# Minibinder substitutions against a Bacillus cereus deacetylase

The target is probable N-acetyl-alpha-D-glucosaminyl L-malate deacetylase 2 from Bacillus cereus.

Target sequence: MERHVLVVFPHPDDEAYAAGGTIRLLTDQGVPVTYACGTLGQMGRNMGKNVFANRETIPHIRKKELKDACEAMGIKDLRMLGFHDKTLEFEDVDFVADKIEAIIQEVNPSRIITFYPEHGVHPDHNAFGRAVVRAVSRMPKEERPVIHAVAITKNREAVLGEPDVVNNISEVFDHKLTALGAHRSQTEAMLEDTHAKIKNKDAATLKWLQLEQFWTYKWE

Starting binder sequence: QNDDPNDFDAWHALVEFDDDEAREEIRRVVDEGDLPNSALSVIAILLAGFADEGAEMLEAIEDASDEEIKAKIREYLDR

Predicted starting complex, target first:
Amino acid sequence: MERHVLVVFPHPDDEAYAAGGTIRLLTDQGVPVTYACGTLGQMGRNMGKNVFANRETIPHIRKKELKDACEAMGIKDLRMLGFHDKTLEFEDVDFVADKIEAIIQEVNPSRIITFYPEHGVHPDHNAFGRAVVRAVSRMPKEERPVIHAVAITKNREAVLGEPDVVNNISEVFDHKLTALGAHRSQTEAMLEDTHAKIKNKDAATLKWLQLEQFWTYKWE
Amino acid sequence: QNDDPNDFDAWHALVEFDDDEAREEIRRVVDEGDLPNSALSVIAILLAGFADEGAEMLEAIEDASDEEIKAKIREYLDR
């Protein structure tokens, strides 16, 4: 039985997309999972048409959505790190790593799940992946948790090789869909389409709901 | 090329970031990629957003040809 898994992602919904099935498999086995979520998704650029009302309510809405998603995945330990719209502050890797290190010391994880540095596409994904690697690098090599990192860049396999961690989530894909659906403000239309494609046995959609893929981070 | 599971997450990340470079990458993937109709529809839905536009988008791209879906994607990228 794995001791404790720490999940580290910057945005509410990242966890459901990248690892919702993996997390549910772990929690179904009784593995403690802590999720450190960087922001409440306060990015203002695409807040919708009712900007003033949505700006005041969006963090509260997404906070509730995140808690509901955690329930669907069986996460009982959510840590909201409180980062906000100031993206330059998130680029200070040592500042973010200090917060992650404090959680590592508290929960003593055997594994961390995050984005692979420079393979997250979104700058915040890369910043948090870098911060996880920085925090773990401060530990003696023999004490380091294993880092399983999701890579989503076009060149991921050319650079990193094939994923060495491939989890079959077929038994829990409905929990992944429920976790995604909890992020209703972000996912409602996409999931309506997803359900239609499941009914029609769309091969790509079924594969997306059957597998979650990671790379073990290699130290050098 | 193929619809690898991590490609779905990449499209979500590009749409979420939604800067000039991300929009240009989406345009390139759609124009130069050999994506199936089902993948094109996912990208279009992600770009359209939620709630009031999502249902209309699903109707607009239902049974739509690849070229019709690409036109919708370009429309969203240009707004």

However plausible they look, all the structures and binding effects here are computed predictions, not measurements.

## Valine 29 to aspartate

Changing valine 29 to aspartate is predicted to be advantageous. Val29, in the binder's second helix, has no consistent partner, whereas aspartate forms a salt bridge with target Lys154. That charge pairing probably explains the gain, which comes even though binder Glu16 loses contact with target His122. This variant becomes the running best.

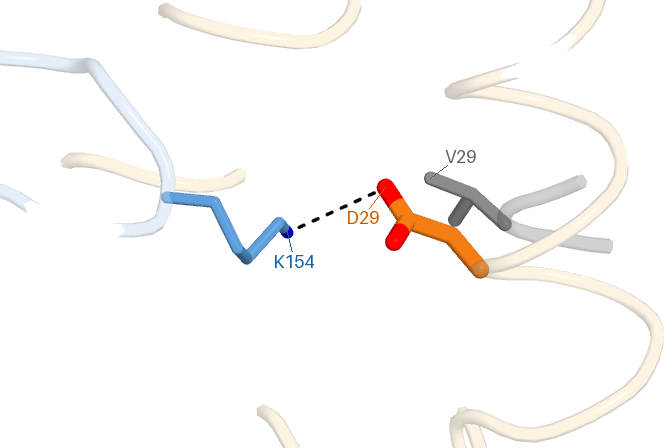
Valine 29 to aspartate beside target Lys154, with the old side chain gray, the new one orange and the target residue blue. Here and below, any dashes link polar atoms that lie close in one sampled model; some don't hold up in repeat predictions, and the text doesn't count them.

## Isoleucine 45 to leucine, phenylalanine 50 to alanine

With isoleucine 45 to leucine and phenylalanine 50 to alanine, both in helix 3, the modelled interface improves slightly. Leu45 stays against target Met190 and Asp193 but leaves Ala189. Phe50 rests on target Arg45 and makes a backbone hydrogen bond to it, while Ala50 only grazes that loop. Binder Val42 gains contact with target Trp208, so the helix may settle more comfortably. Neither substitution can take sole credit, and both are carried forward.

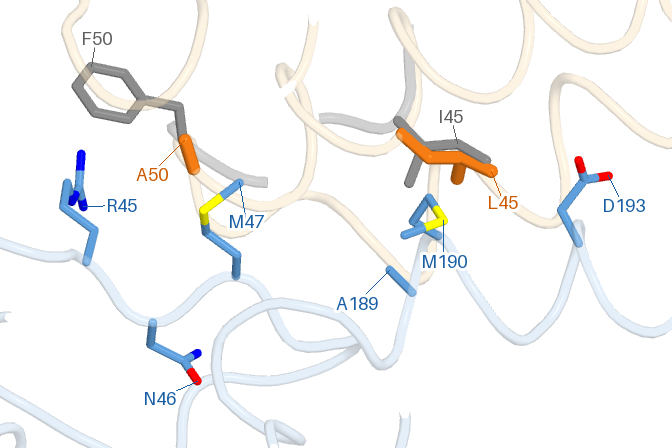
Isoleucine 45 to leucine and phenylalanine 50 to alanine, with target Arg45, Met47, Met190 and Asp193.

## Histidine 12 to arginine, leucine 45 to isoleucine

Histidine 12 to arginine, paired with leucine 45 to isoleucine, is predicted to be tolerated. In helix 1, Arg12 replaces a hydrogen bond to target Asp13 with salt bridges to Asp13 and Asp14, and stays against Tyr17. Ile45 recovers target Ala189. The cost of desolvating the charges, or the reversal at 45, may cancel any benefit. The running best stands.

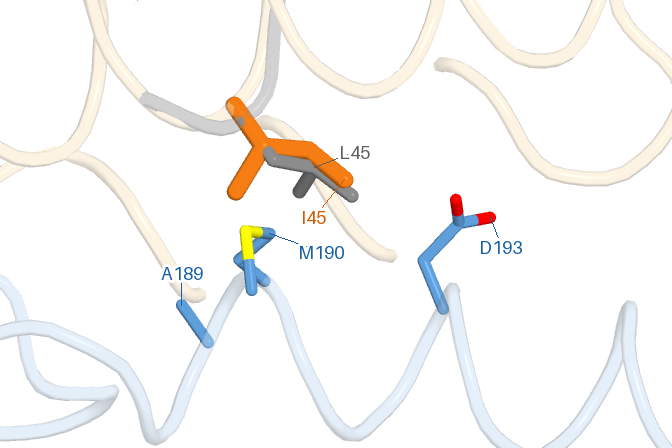
Leucine 45 to isoleucine, with target Ala189, Met190 and Asp193.

## Aspartate 3 to tryptophan, isoleucine 61 to lysine

The modelled interface deteriorates with aspartate 3 to tryptophan and isoleucine 61 to lysine. In the binder's N-terminal loop, Trp3 trades a salt bridge with target Lys207 for packing against Ala204 and Lys207. In helix 4, Ile61 touches target Asp193, but lysine finds no lasting partner despite its complementary charge. Hydrogen bonds to target Gln213 and Trp208 also disappear. Either substitution could be responsible, and neither is kept.

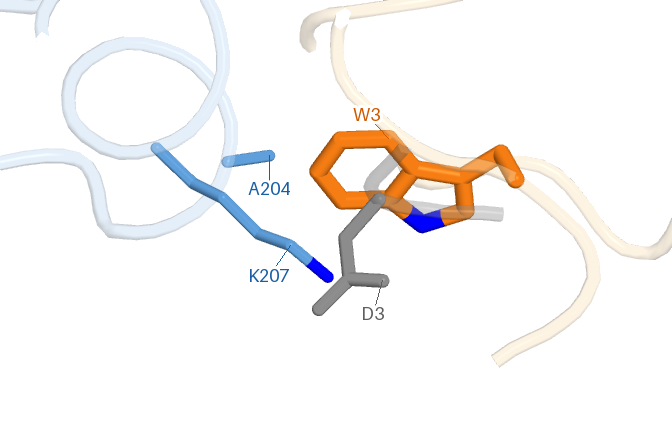
Aspartate 3 to tryptophan near target Ala204 and Lys207, with the old binder overlaid on the new pose.

## Glutamate 25 to phenylalanine, leucine 58 to histidine

Glutamate 25 to phenylalanine plus leucine 58 to histidine leaves the modelled interface about as good as before. Glu25 in helix 2 only brushes target Lys154, so there is probably little to lose when phenylalanine drops that contact. In helix 4, His58 gives up target Lys49 but keeps Ala189, Glu192 and Asp193, adding a hydrogen bond to the Ala189 backbone. Packing lost elsewhere, on target Val121 and Trp208, may offset that bond. The pair is set aside.

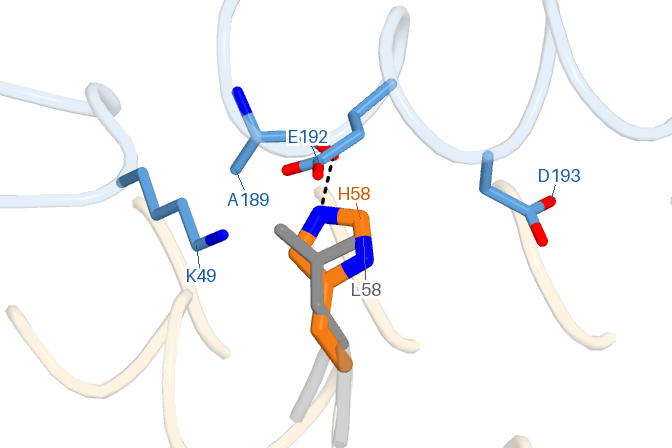
Leucine 58 to histidine, with target Lys49, Ala189, Glu192 and Asp193.

## Glutamine 1 to tyrosine

Glutamine 1 to tyrosine is predicted to be severely damaging. Gln1, at the binder's N-terminus, has no stable contact with the target, yet with tyrosine there the binder can no longer be placed reliably. The contacts do not explain this result. Gln1 stays.

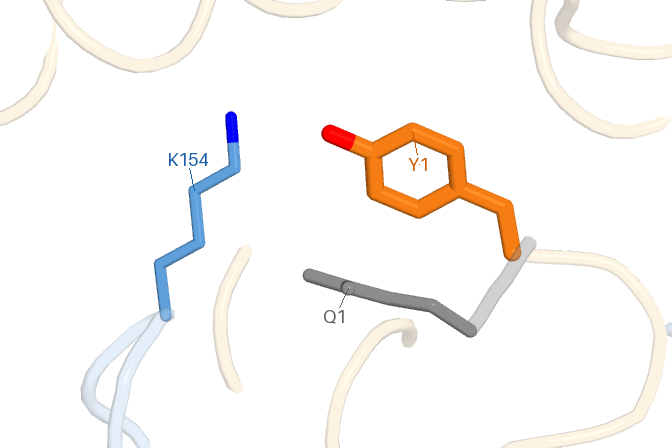
Glutamine 1 to tyrosine, shown with target Lys154.

## Glycine 49 to histidine, leucine 58 to alanine

Combining glycine 49 to histidine with leucine 58 to alanine makes the modelled interface deteriorate sharply. Gly49 in helix 3 skims the target loop from Asn46 to Gly48. Histidine instead engages target Ala189, Met190 and Asp193, and the binder shifts. Meanwhile, Ala58 retains only Asp193 from leucine's partners. Crowding at 49, lost packing at 58 or both could be the cause, and the variant is dropped.

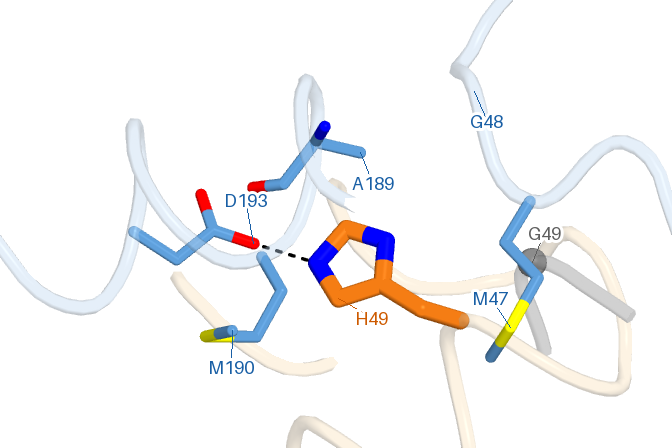
Glycine 49 to histidine, with target Met47, Gly48, Ala189, Met190 and Asp193.

## Histidine 12 to isoleucine, glycine 49 to phenylalanine

Histidine 12 to isoleucine together with glycine 49 to phenylalanine is predicted to be highly damaging. No dependable binding arrangement emerges, so only the old contacts offer clues. Isoleucine cannot reproduce histidine's hydrogen bond to target Asp13, and a phenyl ring may not fit where glycine approaches the target loop. The running best is unchanged.

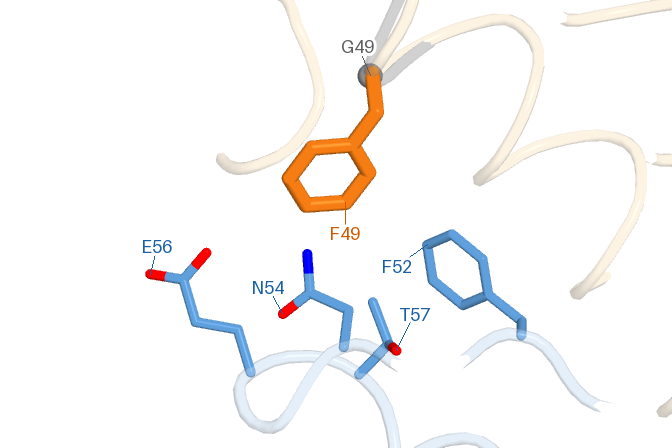
Glycine 49 to phenylalanine with target Phe52, Asn54, Glu56 and Thr57, the old binder superimposed on the new pose.

## Serine 38 to glutamine

With serine 38 to glutamine, the modelled interface probably deteriorates. Ser38 in helix 3 lies against target Lys197 and hydrogen bonds to Asp202. The longer glutamine bonds to Lys197 and Thr205 instead, while binder Pro5 loses target Leu211 and Gln213. Accommodating the extra length may disturb the seating of helix 1. Serine is retained.

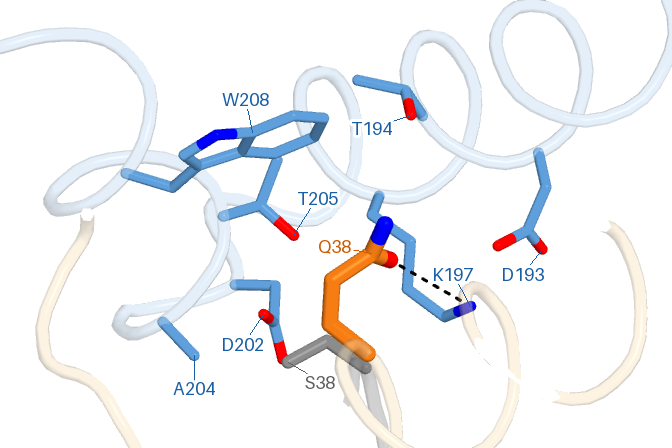
Serine 38 to glutamine, with target residues including Lys197, Asp202 and Thr205.

## Proline 5 to glutamine, serine 41 to tyrosine

A variant carrying proline 5 to glutamine and serine 41 to tyrosine is predicted to be very damaging. Pro5, early in helix 1, nestles among target Lys207, Trp208, Leu211 and Gln213, whereas glutamine bonds to the backbone of target Tyr17. In helix 3, Tyr41 exchanges serine's hydrogen bond to target Lys197 for one to Asp193. The binder moves, and its Asp4 loses the salt bridge to target Arg156. Either site may need a compact residue, and both substitutions are discarded.

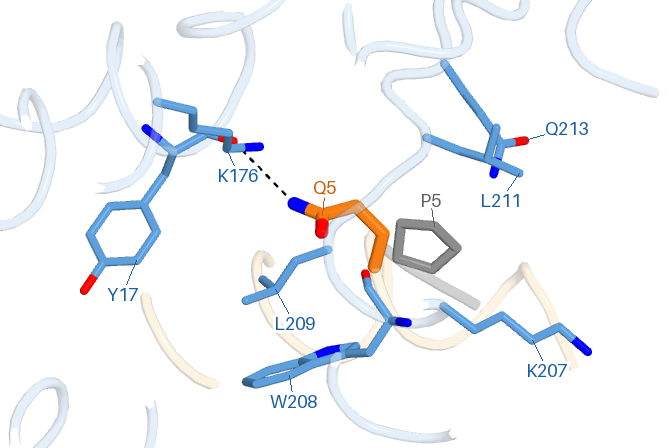
Proline 5 to glutamine, with target Tyr17, Lys207, Trp208, Leu211 and Gln213.

## Phenylalanine 8 to leucine

Phenylalanine 8 to leucine is predicted to be tolerated. This helix 1 position keeps its contact with target Trp208 and adds Tyr17, while nearby packing rearranges and hydrogen bonds to target Gln213 and Trp208 are lost. A sizeable hydrophobic side chain seems sufficient, aromatic or not. With no clear gain, Phe8 remains.

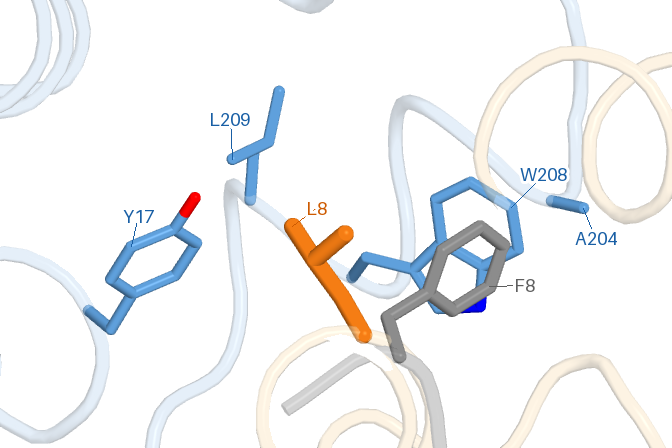
Phenylalanine 8 to leucine, with target Tyr17, Ala204, Trp208 and Leu209.

## Leucine 58 to arginine

The modelled interface holds steady with leucine 58 to arginine. Arginine lies along target Glu192 and Asp193 without forming a salt bridge, and gives up Lys49 and Ala189. A new salt bridge from binder Asp7 to target Lys154 may compensate. The running best keeps leucine.

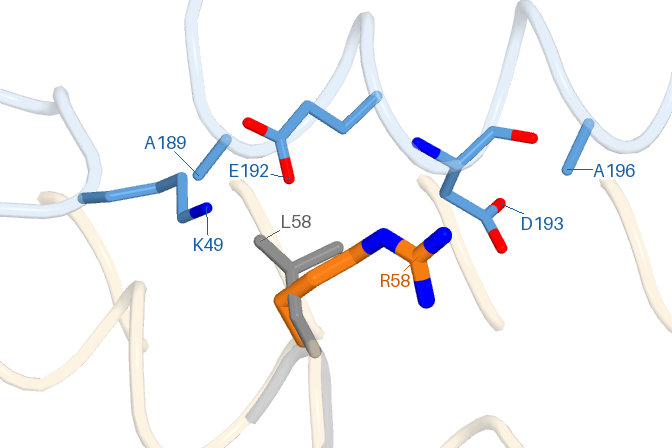
Leucine 58 to arginine, with target Lys49, Ala189, Glu192 and Asp193.

## Aspartate 3 to valine, phenylalanine 17 to methionine

Aspartate 3 to valine with phenylalanine 17 to methionine is predicted to be slightly advantageous. Val3 gives up the salt bridge to target Lys207 and scarcely reaches it. In helix 1, Met17 preserves contact with target His122 and Pro123 and adds Val121, perhaps because a flexible chain follows this loop better than a rigid ring. Binder Asp9 loses its hydrogen bond to target Trp208, suggesting that bond is dispensable. The two substitutions' effects cannot be separated, and both enter the running best.

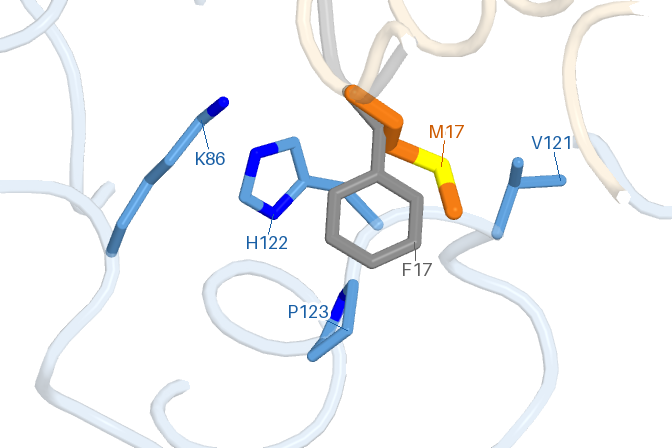
Phenylalanine 17 to methionine, with target Lys86, Val121, His122 and Pro123.

## Phenylalanine 8 to proline, aspartate 52 to glycine

After phenylalanine 8 to proline and aspartate 52 to glycine, the modelled interface deteriorates greatly. Pro8 still touches target Trp208, but lacks a backbone amide hydrogen and may distort helix 1. Gly52 loses aspartate's contact with target Val51 and may loosen its own loop. The binder is displaced, separating its Asp4 from target Arg156 and Gln213. Neither substitution is adopted.

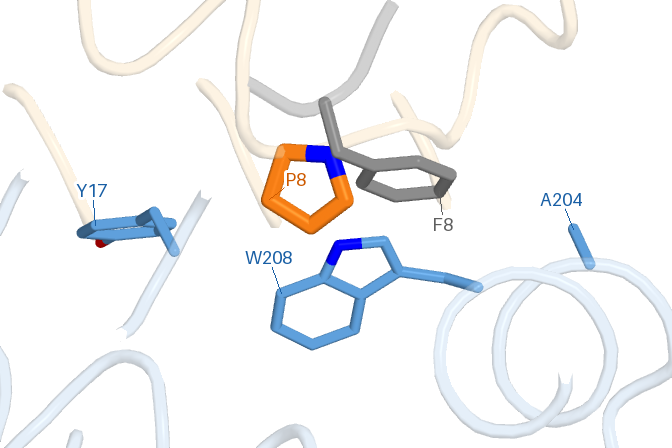
Phenylalanine 8 to proline, with target Tyr17, Ala204 and Trp208.

## The overall best and what the target favors

The best design combines valine 29 to aspartate, isoleucine 45 to leucine, phenylalanine 50 to alanine, aspartate 3 to valine and phenylalanine 17 to methionine. Its interface is modelled with confidence and is predicted to be far better than the starting one.

Final sequence: QNVDPNDFDAWHALVEMDDDEAREEIRRDVDEGDLPNSALSVIALLLAGAADEGAEMLEAIEDASDEEIKAKIREYLDR

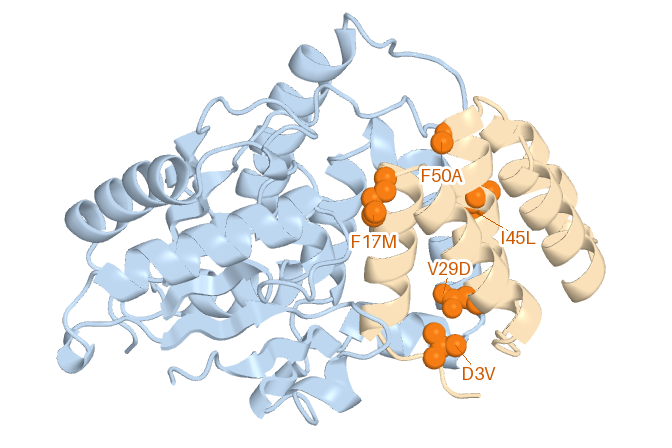
The final complex, with the target pale blue, the binder pale orange and side chains that differ from the start as orange spheres.

The predictions favor acidic binder residues facing the target's basic ones: Asp4 and Asp7 at Arg156, and Asp29 at Lys154. Along helix 1, they favor compact Pro5 and phenylalanine or leucine at 8 against target Trp208, a hydrogen bond donor at 12 for target Asp13, and nonpolar residues at 13, 14 and 17 against the target's Val121 to Pro123 loop.

On helices 3 and 4, the favored pattern is small polar residues at 38 and 41 beside target Lys197, and hydrophobic ones at 42, 45 and 46 around target Met190. Position 58 accepts leucine, histidine or arginine.

The predictions argue against tyrosine at 1 and probably glutamine at 38. Bulk at 41 or 49, glutamine at 5, proline at 8, alanine at 58 and lysine at 61 also look risky, though each appears only alongside another substitution.